# Substitutions in a nanobody against a stress-response A/B barrel protein

The target is a stress-response A/B barrel domain-containing protein from *Microbacterium*.

Target sequence: MAIRHIVLFQLAASDPETRAAHAAEAKERLEALVGVVPGLLELTVSRNAAYEGENHDIVLDALFPDLAALEAYQVHPAHVEAARFVGSVRSGRAAIDLEV

Starting nanobody, numbered sequentially along the chain: DVQLVESGGGLVQAGGSLRVSCAASGRISSDATFGWFRQAPGKEREFVAAISWSSGSTYYADSVKGRFTISRDSAKNTVYLQMNSLKPEDTAVYYCAADNNGIPPHLMPEGVIDYWGQGTQVTVSS

A model of the two together, with the target as the first chain:
Amino acid sequence: MAIRHIVLFQLAASDPETRAAHAAEAKERLEALVGVVPGLLELTVSRNAAYEGENHDIVLDALFPDLAALEAYQVHPAHVEAARFVGSVRSGRAAIDLEV
Amino acid sequence: DVQLVESGGGLVQAGGSLRVSCAASGRISSDATFGWFRQAPGKEREFVAAISWSSGSTYYADSVKGRFTISRDSAKNTVYLQMNSLKPEDTAVYYCAADNNGIPPHLMPEGVIDYWGQGTQVTVSS
């Protein structure tokens, strides 16, 4: 069964311009993984549009053909590099994985 | 960043018990995974145990299953490794490790782990 991997991030910066720059860089780094990580079919990063300060700031939405592909992605060196950047700028993370 | 400080190592006789602790500080995700690795002289670092911060689910290396228990105290931001029925081959430096990016415990052995403690020595005499 295909897996949709959804991750919400809260960004740490209190300054809106810095937060937007961090969101843009997270998007660029994470979306670049498509074509690099085997089995990663789709990945988009999008900004929250409402209730800033309450909602998470960005969402990662990725598609995998099965759970094994998701697990390989999680430990893949290219993903680890992108996650390192995101980890340095985020203050919160929540995830859900859906069969689709 | 996450910082990890181990404590509780020491000398213990075979068959004995010891608990090591890992104090964590910094930005700890609710879905972080913590683990213990160990390195004996002349050997490569090897996985011992892992625990999910939020769910408490655990995963153990076969060599320690049934003898070691990993646990956490979220109020103290601390991870423990209770080691029972210790053997001389358990002698090693024990390292606390953390993944702050949500890998489940069973992927910890294969993960590229960014956060490590300085290690605490455990010596088991025969």

All structures and effects described here are computed predictions, and none has been measured in a laboratory.

## CDR3 near target Val80, Ala83 and Arg93

The first variant, G102P, replaces a CDR3 glycine that only grazes target Arg93. It ranks about level with the starting design, which remains the reference. Pro102 rests against Arg93 and binder Leu107 reaches target Val75, but binder Asp31 loses its salt bridge and packing with Arg93, so gains and losses may cancel.

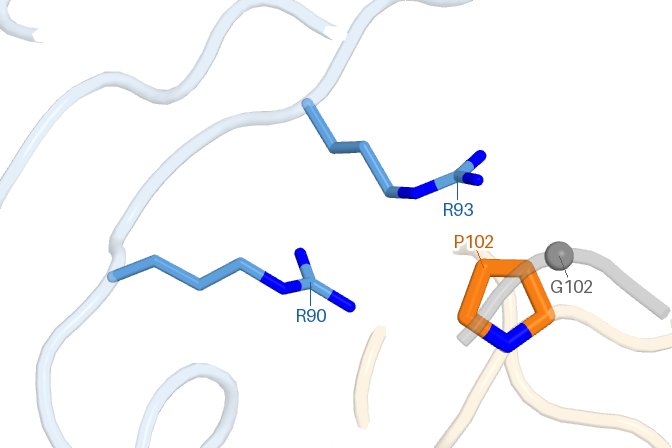
G102P beside target Arg90 and Arg93, with the old residue in gray, the new one in orange and target residues in blue. Each close-up shows one of several predicted models, with close polar atoms joined by dashes; the text follows the consensus of the predictions, so the two can differ.

V112M lengthens a CDR3 side chain that lies against Val80, in a target helix. Predicted affinity is essentially unchanged, and valine stays. Methionine meets the same Val80, and its extra reach finds no new partner.

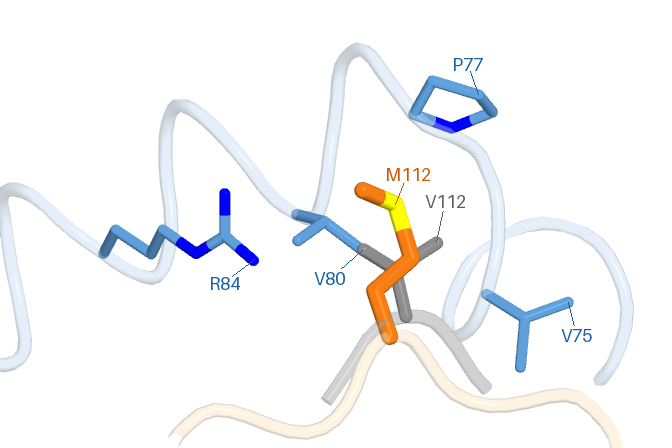
V112M with target Val75, Pro77, Val80 and Arg84.

N101L alters a CDR3 asparagine that touches target Ala83 and hydrogen-bonds through its backbone to target Arg93. The ranking hardly moves, and the substitution is not kept. Leucine contacts Ala83 and target Arg84, perhaps only compensating for the loss of the backbone bond and of binder Asp114's packing against Arg84.

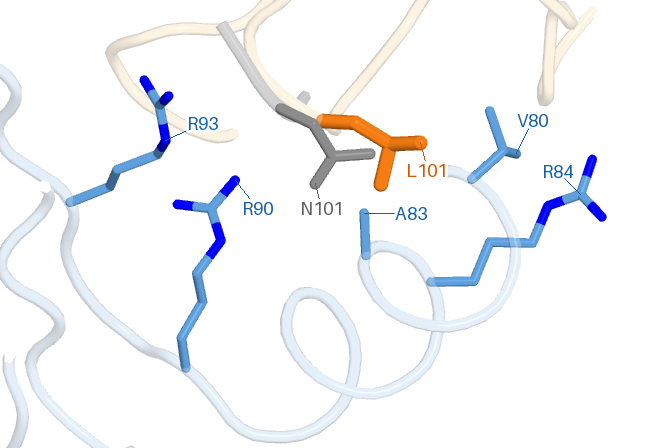
N101L with target Val80, Ala83, Arg84, Arg90 and Arg93.

## CDR1 near target Arg90, and CDR3 along the helices

S29F puts an aromatic ring in CDR1, where serine makes only glancing contact with target Arg90 and Arg93. The predicted gain is large, and this variant becomes the reference. Phe29 lies across target Gly87, Arg90 and Ser91, where a helix leads through a loop into a strand, and probably buries surface that serine is too small to cover. Elsewhere, binder Glu110 gains contact with target Val75, while binder Asp114 stops packing against target Arg84.

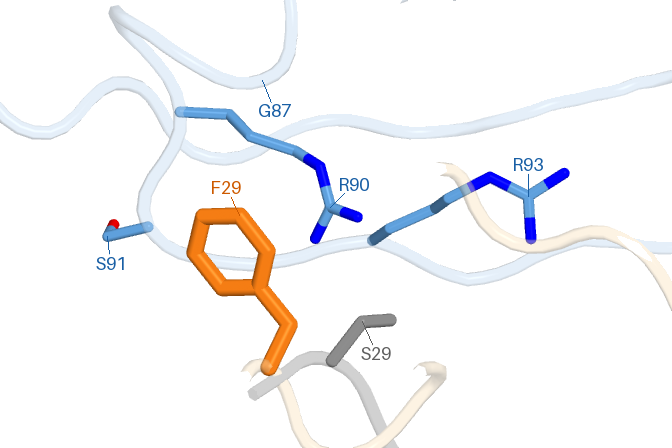
S29F with target Gly87, Arg90, Ser91 and Arg93.

V112L enlarges the CDR3 valine that sits against target Val80. It is expected neither to help nor to hurt, so the reference stands. Leucine keeps Val80 and adds target Pro77. Together with the methionine variant, this suggests that the position accepts larger hydrophobic side chains without benefiting from them.

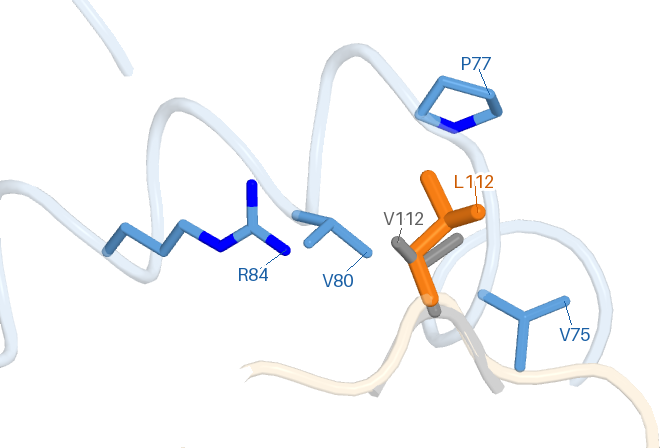
V112L with target Val75, Pro77, Val80 and Arg84.

R27Y exchanges a CDR1 arginine that hydrogen-bonds to the backbone of target Gly87 and Arg90. The variant ranks lower and is set aside. Tyr27 has no lasting contact with the target, and binder Glu110 leaves target Val75. Arginine's long, flexible side chain can donate hydrogen bonds to several carbonyls, which a rigid phenol probably cannot match.

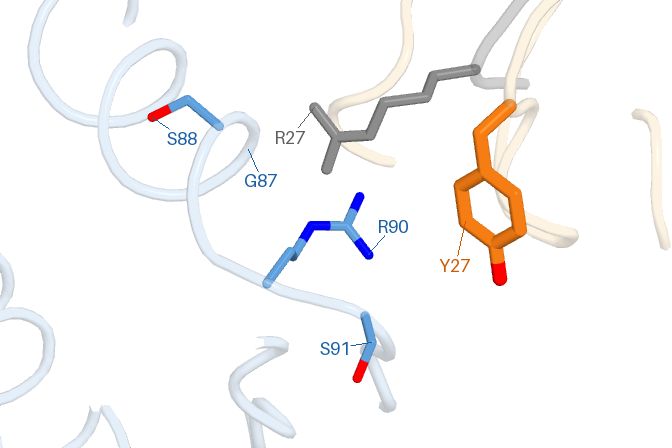
R27Y with target Gly87, Ser88, Arg90 and Ser91.

D31N neutralizes a CDR1 aspartate that forms salt bridges with target Arg90 and Arg93 and also lies against the latter. Predicted affinity is much lower, and aspartate is retained. Asn31 makes just a hydrogen bond to Arg90, and binder Leu107 and Glu110 lose target Gln74 and Val75, respectively. Because the two side chains are almost the same size, the missing negative charge is the likely cause.

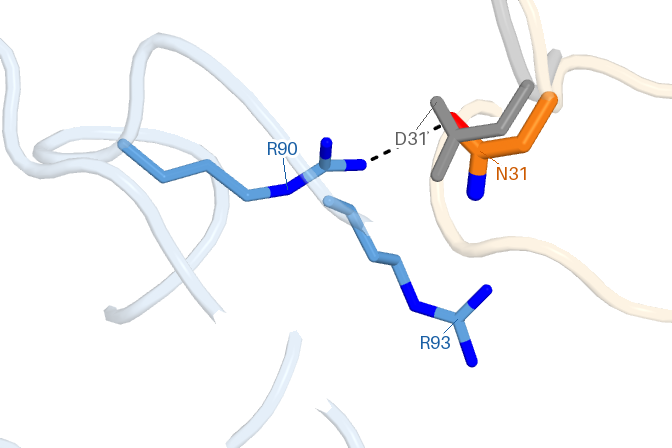
D31N with target Arg90 and Arg93.

H106G removes a CDR3 side chain that touches and hydrogen-bonds to Glu71, in a target helix. The variant is expected to be a far weaker binder and is dropped. Its position on the target cannot be predicted reliably, so there are no new contacts to interpret. Losing the hydrogen bond and making the loop more flexible may both contribute.

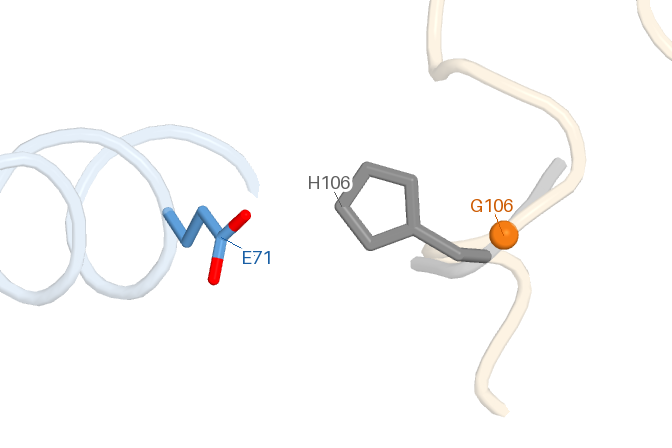
H106G with target Glu71.

L107I changes the branching of a CDR3 leucine that rests against target Glu71 and Gln74. The result is a large predicted loss, so leucine stays. Isoleucine holds Glu71 but not Gln74, and binder Glu110 parts from target Val75. The two isomers are similarly hydrophobic, which points to shape as the deciding property.

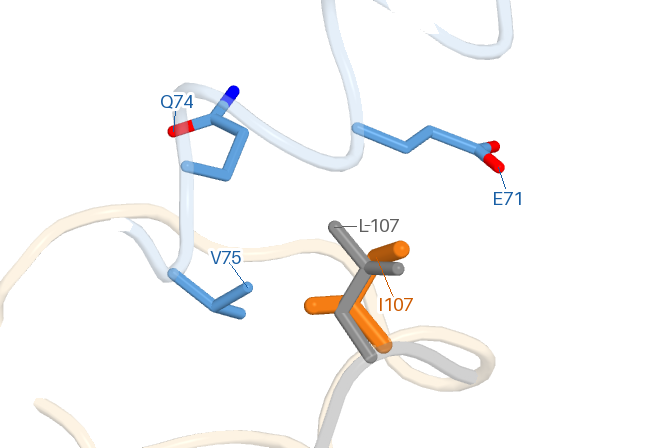
L107I with target Glu71, Gln74 and Val75.

F29Y adds a hydroxyl to the CDR1 ring covering target Gly87, Arg90 and Ser91. This is expected to hurt and is not carried forward. Tyrosine still touches Arg90 and Ser91 and gains a hydrogen bond to the Arg90 backbone, but it gives up Gly87. Accommodating the hydroxyl may shift the ring at a cost the new bond does not repay.

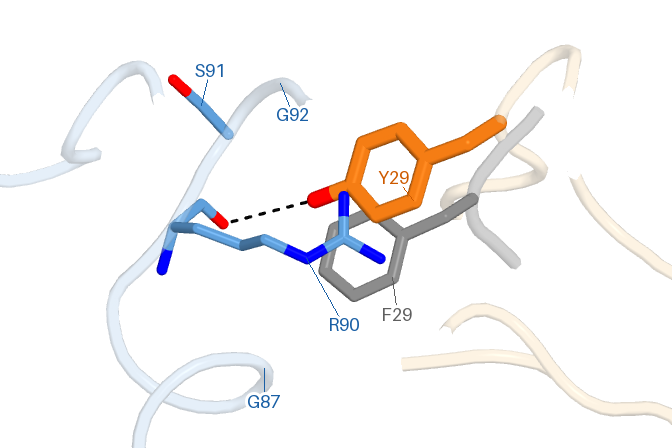
F29Y with target Gly87, Arg90, Ser91 and Gly92.

G111F puts an aromatic ring in CDR3, where glycine only brushes target Val75. The variant ranks below the reference and is discarded. Binder Phe111, Pro109 and Val112 now meet Val75, and the backbones of binder Phe111 and Ile113 hydrogen-bond to target Arg84. However, binder Phe29 loses target Gly87, and binder Glu110 loses Val75. These contacts do not readily explain the result, although the loop may need glycine's backbone freedom.

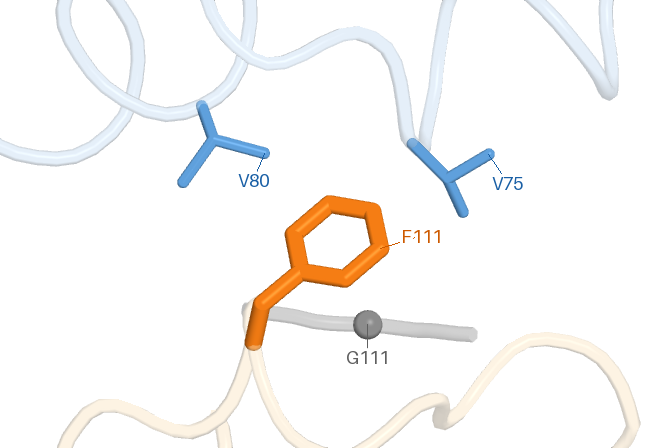
G111F with target Val75 and Val80, the old binder superimposed on the new pose.

R27T places a short, branched polar residue where the CDR1 arginine bonds to the backbone of target Gly87 and Arg90. Predicted affinity is lower, and the reference is unchanged. Threonine finds no stable partner on the target, and binder Phe29 slips off Gly87. Its hydroxyl can donate a hydrogen bond but probably lies too far away.

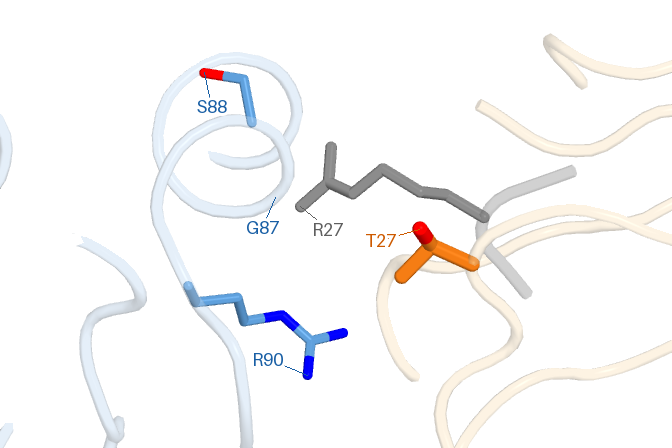
R27T with target Gly87, Ser88 and Arg90.

R27S swaps the same arginine, with its bonds to target Gly87 and Arg90, for a still smaller residue. A weaker binder is expected, so Arg27 remains. Serine makes no persistent target contact, and binder Glu110 loses target Val75. Tyrosine, threonine and serine all seem to lack arginine's combination of reach and hydrogen-bond donors.

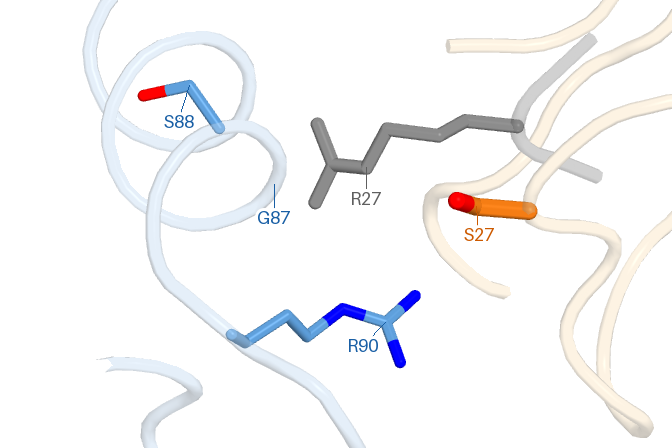
R27S with target Gly87, Ser88 and Arg90.

## The base and middle of CDR3

D99N neutralizes an aspartate at the start of CDR3 that has no consistent contact with the target. The variant ranks far higher and becomes the reference, now S29F/D99N. Asn99 does not engage the target either, but contacts shift along the loop: binder Ile103 meets target Gln74, and binder Pro109 and Val112 settle against target Val75. In exchange, binder Phe29, Glu110 and Val112 lose target Gly87, Val75 and Val80, respectively. The effect appears indirect, perhaps because removing the charge lets CDR3 adopt a better-fitting conformation.

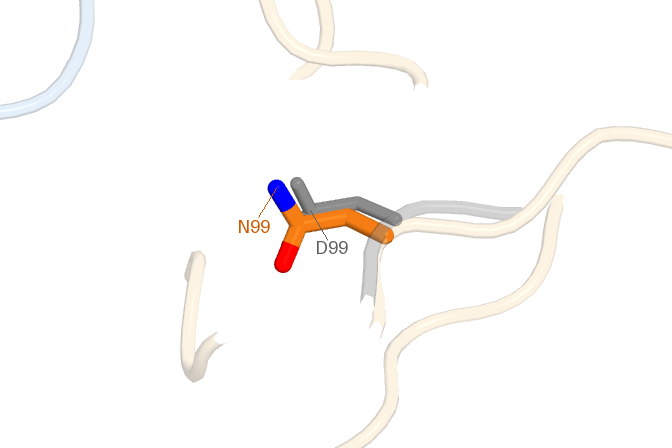
D99N, with no target residue close enough to be drawn.

L107N introduces an amide in place of the CDR3 leucine lying against target Glu71 and Gln74. It is expected to hurt considerably and is not adopted. Asn107 hydrogen-bonds to the Glu71 backbone but no longer packs against either residue. Although both are polar, their side chains have hydrocarbon segments, and covering these may be worth more than the new bond.

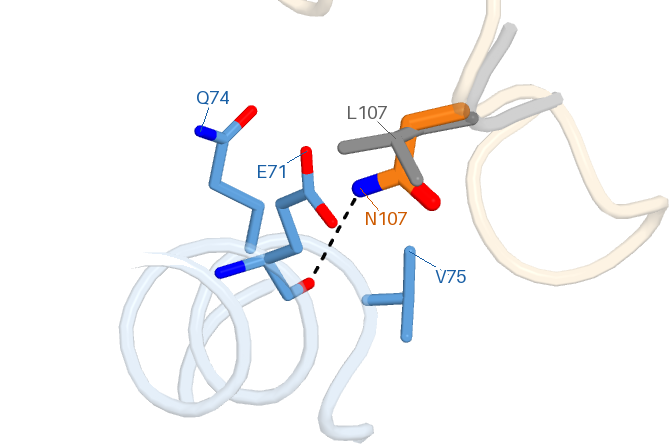
L107N with target Glu71, Gln74 and Val75.

L107H sets an imidazole ring where that leucine meets target Glu71 and Gln74. Predicted affinity falls sharply, and Leu107 is kept. Histidine forms no sustained contact with the target. Like isoleucine and asparagine, it apparently cannot supply both leucine's shape and its nonpolar surface.

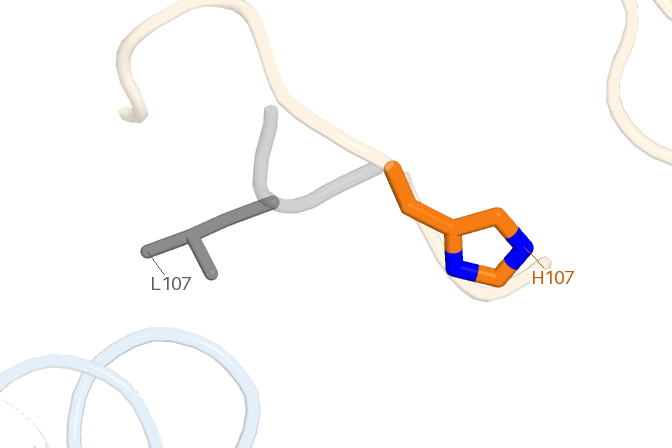
L107H with the old binder superimposed on the new pose and no target residue close enough to be drawn.

## CDR1 at the target's loop and strand

D31Y substitutes an aromatic residue for the CDR1 aspartate paired with target Arg90 and Arg93. The variant ranks far lower and is set aside. Both salt bridges disappear, and Tyr31 instead hydrogen-bonds to target Asp97. Binder Arg27 and Phe29 also lose Arg90, and binder Leu107 loses target Gln74. As with asparagine, the disruption extends to CDR3, suggesting that the charge pairing helps position the whole nanobody.

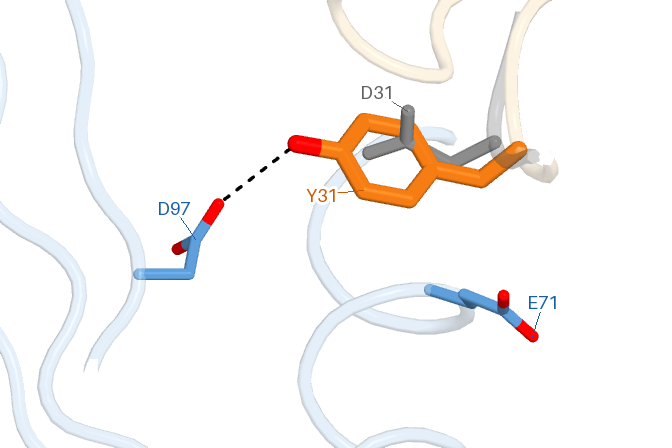
D31Y with target Glu71 and Asp97, the old binder superimposed on the new pose.

F29W enlarges the CDR1 ring, which in this reference touches target Arg90 and Ser91. The outcome is a predicted loss, and phenylalanine stays. Tryptophan retains only Arg90. Taken with the tyrosine variant, this suggests that a plain phenyl ring fits the surface better than a larger or more polar one.

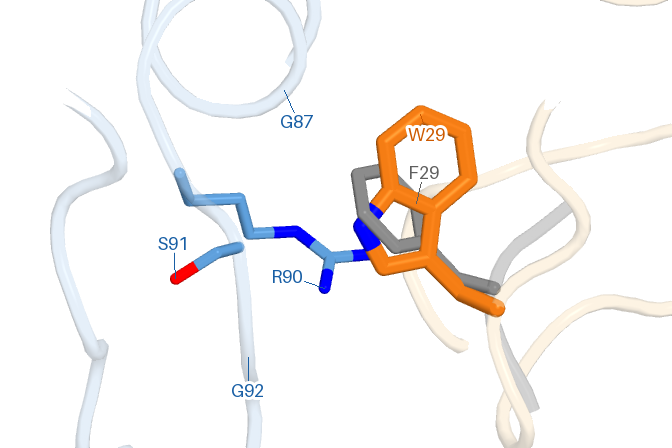
F29W with target Gly87, Arg90, Ser91 and Gly92.

## The interface as a whole

The best design is S29F/D99N. It is expected to be a much stronger binder than the starting nanobody, and its interface is predicted with confidence.

Final sequence: DVQLVESGGGLVQAGGSLRVSCAASGRIFSDATFGWFRQAPGKEREFVAAISWSSGSTYYADSVKGRFTISRDSAKNTVYLQMNSLKPEDTAVYYCAANNNGIPPHLMPEGVIDYWGQGTQVTVSS

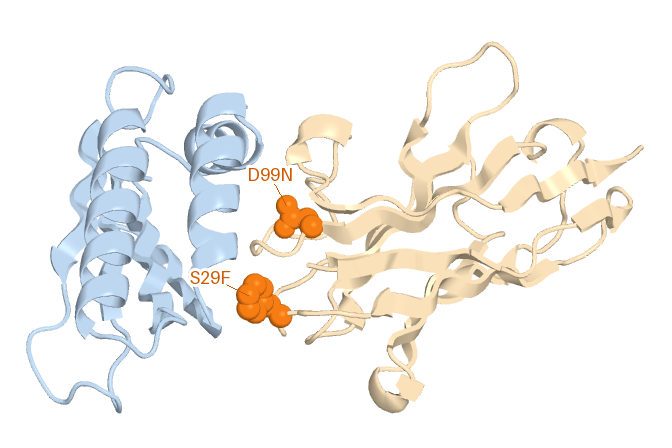
The whole final complex, with the target in pale blue, the binder in pale orange and the S29F/D99N side chains as orange spheres.

The predictions favor a binder that engages both the target's basic loop and strand and its helical surface. Around target Arg90, Ser91 and Arg93, they favor three kinds of CDR1 side chain: a negative charge at Asp31 to pair with both arginines, a phenyl ring at Phe29 to cover Arg90 and Ser91, and a long hydrogen-bond donor at Arg27 to reach the Arg90 backbone. The backbone of binder Asn100 also bonds to Arg90.

On the helical surface, the predictions favor binder His106 hydrogen-bonded to target Glu71, and the nonpolar shape of binder Leu107 against target Glu71 and Gln74. They prefer neutral asparagine to aspartate at binder position 99, which accompanies the packing of binder Ile103 against target Gln74 and of binder Pro109 and Val112 against target Val75. Binder Asn101 touches target Ala83, while target Arg84 forms a salt bridge with binder Asp114 and a hydrogen bond with the backbone of binder Ile113. No variant isolates the value of these Arg84 bonds.

Proline at binder position 102, leucine at 101, and methionine or leucine at 112 bring no predicted benefit in the designs where they are tried. The predictions argue against removing the charge of Asp31 or the side chain of His106, reshaping Leu107 or making it polar, trading Arg27 for a hydroxyl-bearing residue, enlarging Phe29, and placing a bulky ring at Gly111.